Designing a nanobody against a bacterial DUF2147 protein

A glutamate on a beta strand marked the site studied here, on a bacterial DUF2147 domain-containing protein. Its carboxylate can accept several hydrogen bonds, while its short carbon stem offers a surface for nonpolar groups. All structures were computed, and each effect came from comparing predicted interfaces, not from measurement.

Target sequence: MRYLLTAFLVAASVVTSAQSSLDGKWAFEMSSPMGSVTAQVELKAEGTKLTGQFDMGGGRTWPIQNGTIEGDSISFTIDRDGKMTYEMKGKLAGDKIAGVAGAMGTTVEWGMARAK

Starting nanobody, numbered sequentially rather than by an antibody scheme: EVQLVESGGGLVQPGGSLRLSCAASGFDIIFHFMSWVRQAPGKGLEWIGRIGVTDSTNYNPSLKSLVTISRDNSKNTLYLQMNSLRAEDTATYYCAKHRSNFGFGPSDIGGLAYWGQGTTVTVSS

Predicted starting complex, target first:
């Protein structure tokens, strides 16, 4: 009981370390046969929860939904104006995140680089 | 408010190398696709290549062996390294910013929103 509570607190500090690796501003890019897009992305890690938003420019922002963190891996969804949901999965490696976006049975690779 | 200023052009001998710079202001280049384009005297525009936000590069296949695009985000500056230059590489060289929300045609010049005034490279003996 007492030792398990101590171990649980140590696990919380590991989540804090992941927070320092994900937090902040990222530059996002995704290229597909339909074209290329970029965005500014703000990420915030709180425990195993990932929040943030995509800023697509021109006053268009999309909040990150259902965001989760497991080790270096992240998973979340983007709901574009209630018309399309994108399933996003990524893996942190240094100052980069490499990921895939899924929608309508298609997958597309994306990337993020830490801004500044 | 968006400005792109190219520099580093000049006279170079055949077989020589040259590095062009493009200083950007009014936006942060780290968040955008950026391209180099050239126009030889009496010719149309020719897309050279682009660099993305993860430093991914894509080049015109006819120029791929001659050019390298890079950037320094801390200086907000885009670079074009050119090697083994030939007389046919004589042109005005432009840097350009892609539209942030451009959805189609990422490798052509139709998606380029803002251009610099250019820097002239002359390859001659």
């Amino acid at each position: 009981m007492r030792y398990l509570l101590t171990a649980f607190l140590v696990a919380a500090s590991v989540v804090t370390s992941a927070q320092s690796s994900l937090d902040g501003k990222w530059a996002f890019e995704m290229s597909s046969p339909m074209g290329s897009v970029t965005a500014q992305v703000e990420l915030k890690a709180e425990g195993t929860k990932l929040t943030g938003q995509f800023d697509m420019g021109g006053g268009r922002t999309w909040p990150i939904q259902n965001g989760t963190i497991e080790g270096d891996s992240i998973s979340f969804t983007i709901d574009r104006d209630g018309k399309m949901t994108y399933e996003m999965k990524g893996k942190l490696a240094g100052d980069k995140i490499a990921g895939v976006a899924g929608a309508m049975g298609t997958t597309v690779e994306w990337g993020m680089a830490r801004a500044k | 408010e968006v400005q792109l200023v190219e520099s580093g052009g000049g006279l170079v001998q055949p077989g020589g190398s040259l590095r062009l710079s493009c200083a950007a202001s009014g936006f942060d280049i780290i968040f955008h696709f950026m391209s180099w384009v050239r126009q030889a005297p009496g010719k149309g525009l020719e897309w050279i290549g682009r660099i993305g936000v993860t430093d991914s590069t894509n080049y015109n296949p006819s120029l791929k062996s001659l050019v390298t695009i890079s950037r320094d985000n801390s200086k907000n500056t885009l670079y074009l390294q050119m090697n083994s230059l030939r007389a046919e590489d004589t042109a005005t060289y432009y840097c350009a910013k892609h539209r942030s929300n451009f959805g189609f045609g990422p490798s052509d010049i139709g998606g380029l929103a803002y251009w610099g005034q250019g820097t002239t490279v002359t390859v001659s003996s």

At the start, binder residues Val53, Thr54 and Ser56 in CDR2 all hydrogen-bonded to that glutamate, Glu29. In CDR1, Phe33 lay against target Glu29, Ser36 and Thr38, and Phe31 covered target Lys25, Ala27, Gln40 and Ala115. In CDR3, Phe104 reached target Met34.

The first candidate combined the binder mutations Phe33Tyr and Ser56Ile and was expected to reduce affinity. Tyrosine added a hydroxyl to a ring resting on the target, while isoleucine removed the hydroxyl bonded to target Glu29. No reliable pose emerged, and either mutation could have been responsible. The starting design remained the current lead.

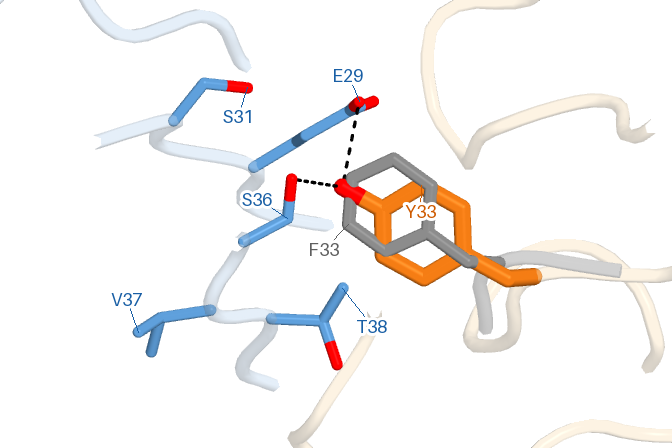
Phe33Tyr is shown with the old side chain in gray, the new one in orange, and target residues including Glu29, Ser36 and Thr38 in blue. These views use one predicted model apiece and draw its polar contacts as dashes; a bond that most other predictions lack is treated as absent in the text.

Gly105Ser, in CDR3, was expected to enhance affinity greatly and became the current lead. The glycine had grazed target Gly35, and the serine made no lasting contact. Nearby, however, binder Gly103 gained a backbone-to-backbone hydrogen bond with target Ser36, and binder Phe104 settled against the same residue. The benefit was probably indirect, through the shape of the loop.

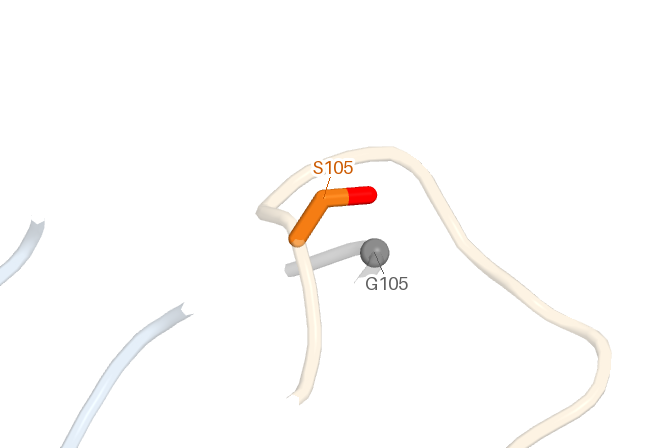
Gly105Ser is shown with no target residue near enough to draw.

With Gly52Arg and Phe102Trp together, predicted affinity fell sharply. Binder Gly52 had just reached target Glu29, and binder Phe102 had rested on target Val37. Both replacements were larger, so crowding was plausible, but the complex was too uncertain to show it.

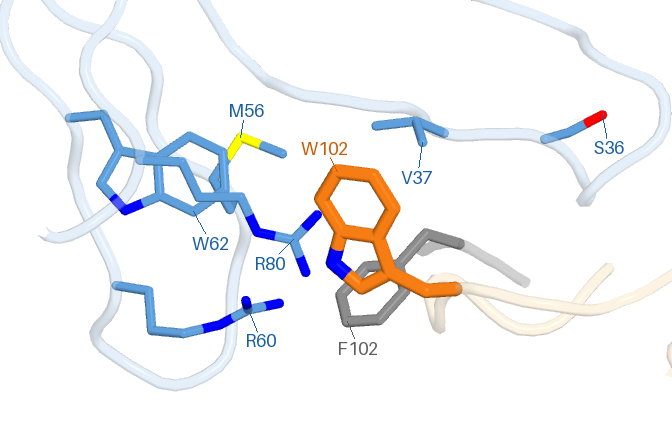
Phe102Trp appears with target residues including Val37, Met56, Arg60 and Trp62.

Pairing Thr54Met with Asn101Tyr was expected to reduce affinity severely. Binder Thr54 had hydrogen-bonded to target Glu29, and binder Asn101 to the backbones of target Thr38 and Met56. Bulky replacements for these small polar residues may have disrupted both attachments, although no dependable pose was available to check.

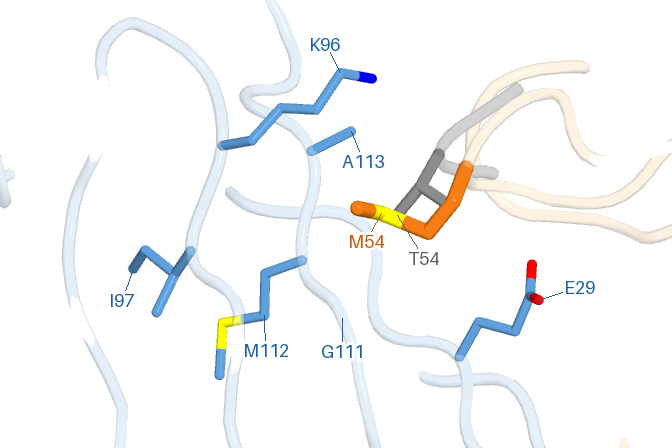
Thr54Met is drawn with target residues including Glu29, Lys96, Gly111 and Met112.

The candidate carrying Asp55Gly and Phe104His was expected to enhance affinity, and both mutations were kept. Binder position 55 had no stable contact before or after. Histidine only brushed target Ser36, where phenylalanine had packed and formed backbone hydrogen bonds, so the contacts did not explain the gain. Removing a negative charge from the loop facing target Glu29 may have helped, but neither mutation was tested alone.

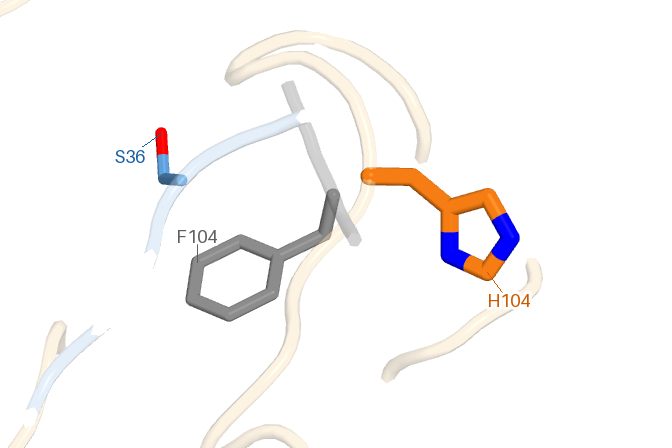
Phe104His is shown beside target Ser36.

His104Tyr was expected to reduce affinity, so histidine stayed. Tyrosine lay more fully against target Ser36 than histidine had. More contact thus did not guarantee a better prediction, and the reason for the loss was unclear.

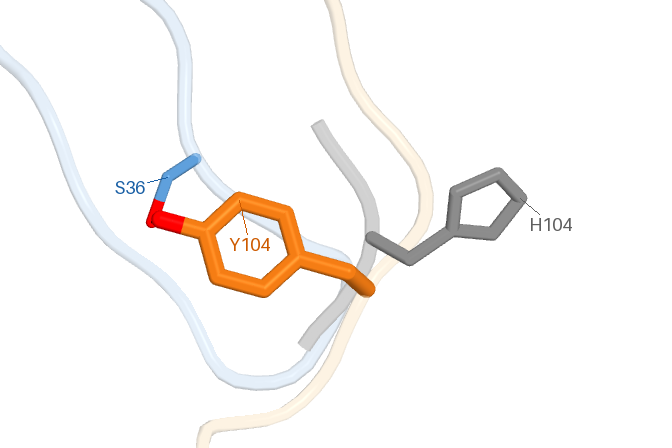
His104Tyr is shown beside target Ser36.

Phe102Gly left predicted affinity essentially unchanged and was not adopted. The ring's packing against target Val37 and Met56 disappeared, as did hydrogen bonds from binder Phe31 and Asn101. In exchange, binder Ser100 took over the backbone pairing with target Thr38, and binder Arg50 bonded to target Ser31. The more flexible loop apparently found a compensating arrangement.

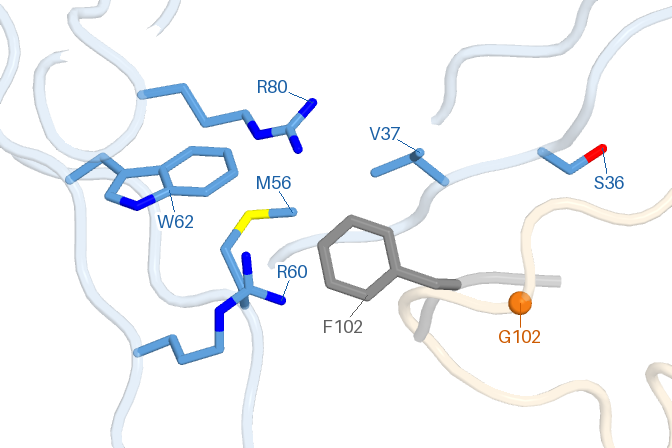
Phe102Gly appears with target residues including Ser36, Val37 and Met56.

Together, His98Asn and the reversion Ser105Gly were expected to enhance affinity, and this candidate became the current lead. Neither residue at binder position 98 touched the target consistently, while the restored glycine skimmed target Ser32, Pro33, Gly35 and Ser36. New hydrogen bonds joined binder Arg50 to target Ser31 and binder Asn101 to the backbone of target Thr38. Since serine had helped earlier, either its value depended on its neighbors or Asn98 outweighed its loss.

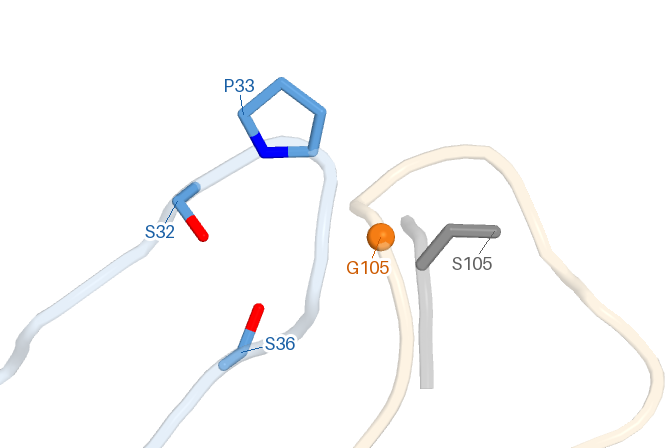
Ser105Gly is drawn with target Ser32, Pro33 and Ser36.

Arg50Tyr with Gly103Ala was expected to reduce affinity substantially. Arginine had hydrogen-bonded to target Ser31 and Ser36, whereas tyrosine scarcely reached Ser31. The backbone at binder position 103 switched partners from target Ser36 to Met34, and binder Pro106 came to rest on Ser36. The lost bonds, the shifted loop or both could have caused the decline.

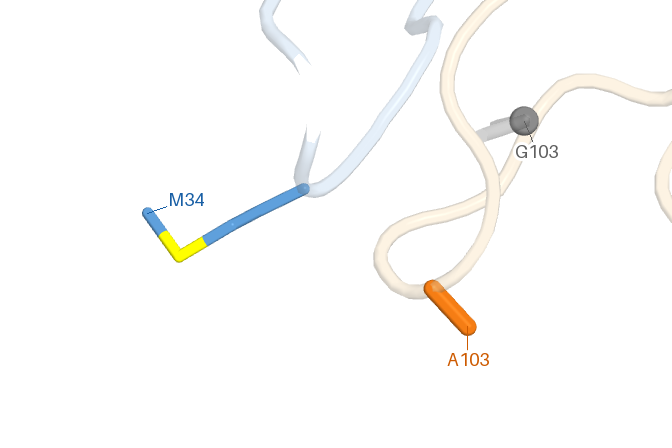
Gly103Ala is shown near target Met34, with the old binder laid onto the new pose.

For Ser56Lys, no appreciable change in affinity was expected, and the current lead stood. Serine's hydrogen bond to target Glu29 gave way to a glancing contact, with no salt bridge despite the opposite charges. That particular hydrogen bond therefore seemed dispensable.

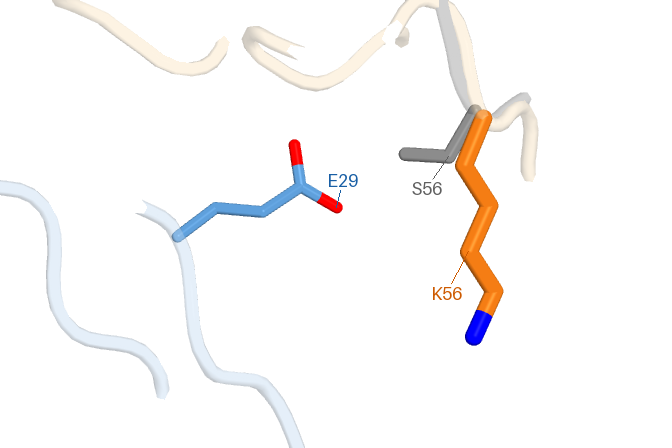
Ser56Lys is shown beside target Glu29.

Phe31Met was expected to reduce affinity markedly. Methionine still touched target Ala27 and Gln40, but lost Lys25, Ala115 and the backbone hydrogen bond to Thr38. Binder Ile30 also came away from target Ala115. A broad, rigid ring apparently spanned this patch in a way that a slender, flexible chain could not, even though both were hydrophobic.

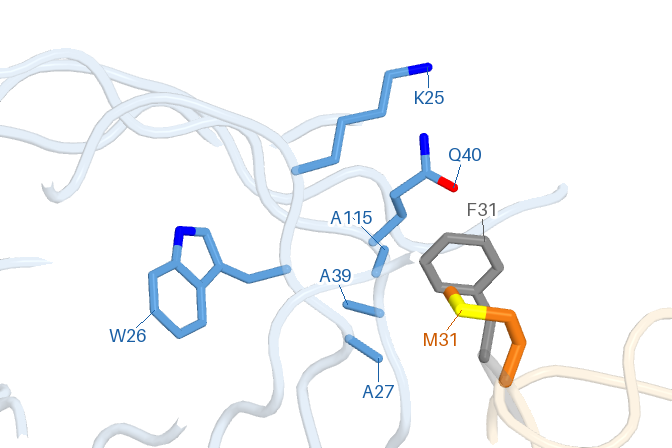
Phe31Met appears with target residues including Lys25, Ala27, Gln40 and Ala115.

Thr54Ala brought a large reduction in expected affinity. Alanine retained the backbone hydrogen bond to target Glu29 and the contact with Gly111. It lost the side-chain bond to Glu29, the backbone bond to target Lys96, and packing against Glu29 and Met112. Threonine probably suited this spot by supplying a hydroxyl and a methyl group in one compact side chain.

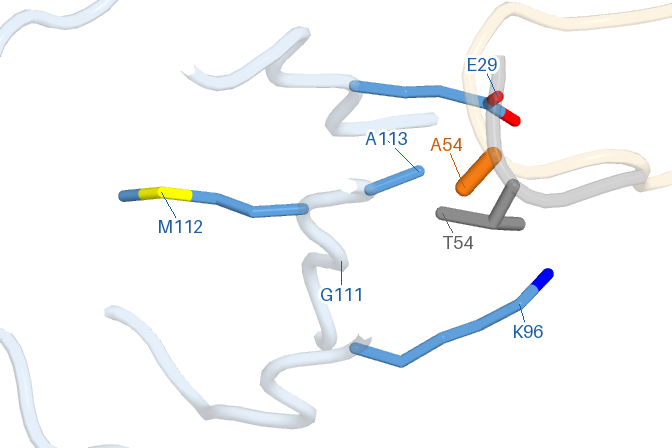
Thr54Ala is drawn with target residues including Glu29, Lys96, Gly111 and Met112.

Combining Ser56Thr and Phe102Tyr was expected to reduce affinity greatly. Threonine failed to keep the bond to target Glu29. Tyrosine stayed on target Val37 and Met56 and added a hydrogen bond to Arg60, but binder Asn101 no longer packed against Met56, and binder His104 lost a backbone bond to target Ser36 present in the current lead. Because position 56 had tolerated lysine, a disturbed CDR3 seemed the likelier cause, though this was not isolated.

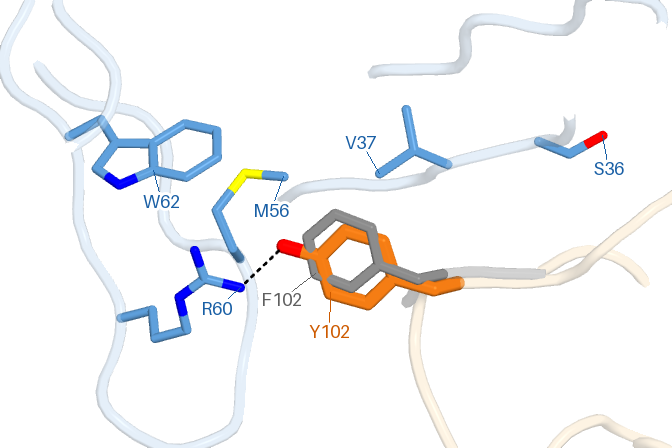
Phe102Tyr appears with target residues including Val37, Met56 and Arg60.

When Phe33Met was joined with Thr54Ser, expected affinity dropped steeply. The binder could not be placed with confidence. The pair removed a ring and a methyl group from two residues that had packed against target Glu29, perhaps loosening the fit around it.

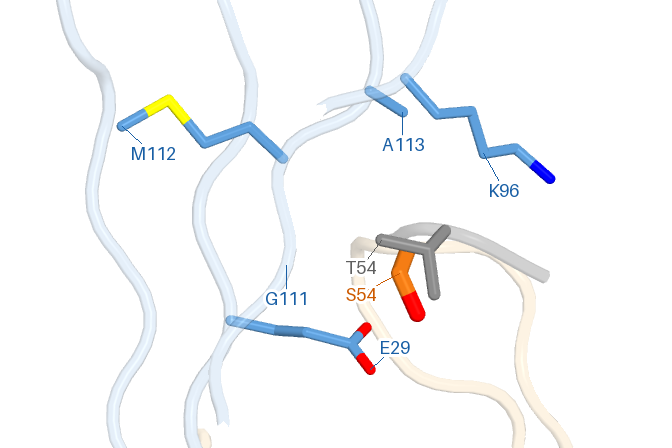
Thr54Ser is laid onto the earlier design's pose, near target residues including Glu29, Gly111 and Met112.

Phe102His alone was expected to reduce affinity strongly. The smaller, more polar ring kept target Val37 but lost Met56. Hydrogen bonds also vanished from binder Arg50, Asn101 and His104 to target Ser31, Thr38 and Ser36, respectively. Histidine may have fitted this nonpolar patch poorly without allowing the rearrangement seen with glycine in an earlier lead.

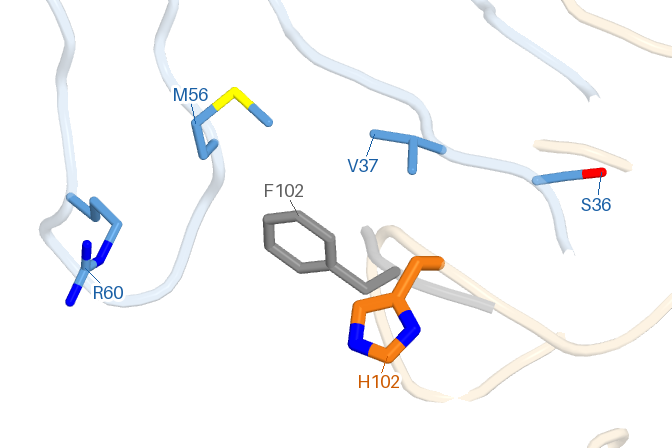
Phe102His is drawn with target Ser36, Val37, Met56 and Arg60.

From Phe33Pro, a major reduction in affinity was expected. Proline touched only target Thr38, giving up Glu29 and Ser36. Binder Arg50 traded its bond to Ser36 for a salt bridge with Glu29, while binder Thr54 lost its hydrogen bonds to that glutamate. The phenyl ring may have organized this polar network, although proline's backbone constraint could also have mattered.

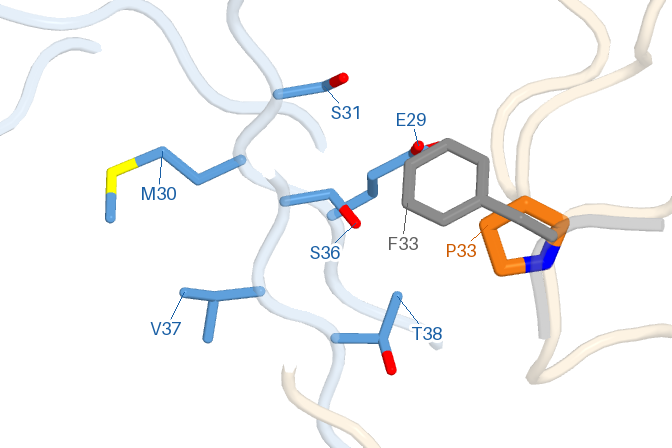
Phe33Pro appears with target residues including Glu29, Ser36 and Thr38.

Gly52Asn with Ser56Arg was expected to reduce affinity heavily. Both mutations enlarged binder residues beside target Glu29, and no trustworthy pose resulted. Lysine had been tolerated at 56, and both candidates replacing Gly52 had fared badly, suggesting little room at 52, though it was never mutated alone.

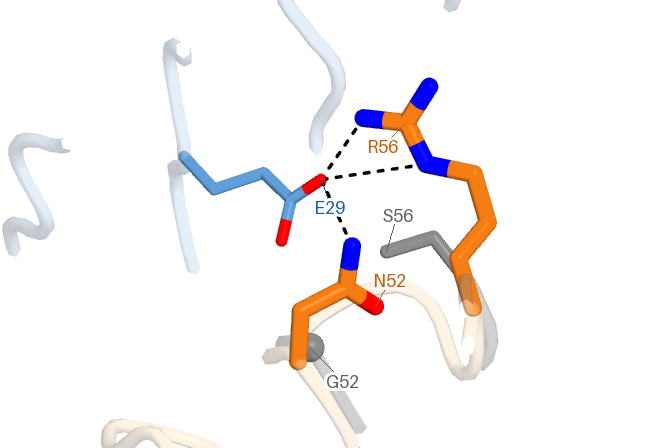
Gly52Asn and Ser56Arg are shown with target Glu29.

The best design overall was the lead established by His98Asn and Ser105Gly. With position 105 back to glycine, it differed from the start by Asp55Gly, His98Asn and Phe104His. Its interface was modelled confidently, and its affinity was expected to be greatly enhanced over the start.

Final sequence: EVQLVESGGGLVQPGGSLRLSCAASGFDIIFHFMSWVRQAPGKGLEWIGRIGVTGSTNYNPSLKSLVTISRDNSKNTLYLQMNSLRAEDTATYYCAKNRSNFGHGPSDIGGLAYWGQGTTVTVSS

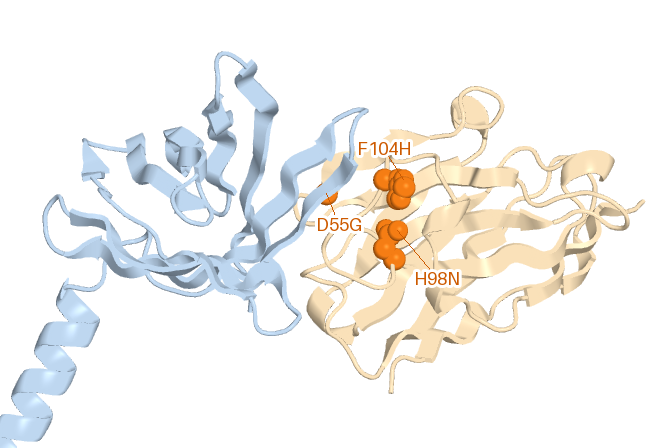
The final complex is shown with the target in pale blue, the binder in pale orange, and side chains differing from the start as orange spheres.

Against this target, the predictions favored a binder with phenylalanine at 31 to span the patch around target Ala27, and with phenylalanine at 33 and threonine at 54 to enclose target Glu29, alongside binder Val53. They also favored a CDR3 whose backbone paired with the target strand at Ser36 and Thr38. In the best design, binder Asn101 and Gly103 did this, supported by Arg50 and by Phe102 on target Val37 and Met56. Gains came from mutations at the margins of these contacts, and histidine was preferred to tyrosine at binder position 104.

The predictions argued against removing the CDR1 rings, trimming Thr54 or placing a polar ring at 102. Less certainly, since the evidence came from paired mutations, they disfavored enlarging binder Gly52, Asn101 or Gly103, or replacing Arg50. A new hydrogen bond or salt bridge did not by itself signal higher predicted affinity when existing contacts were lost in exchange.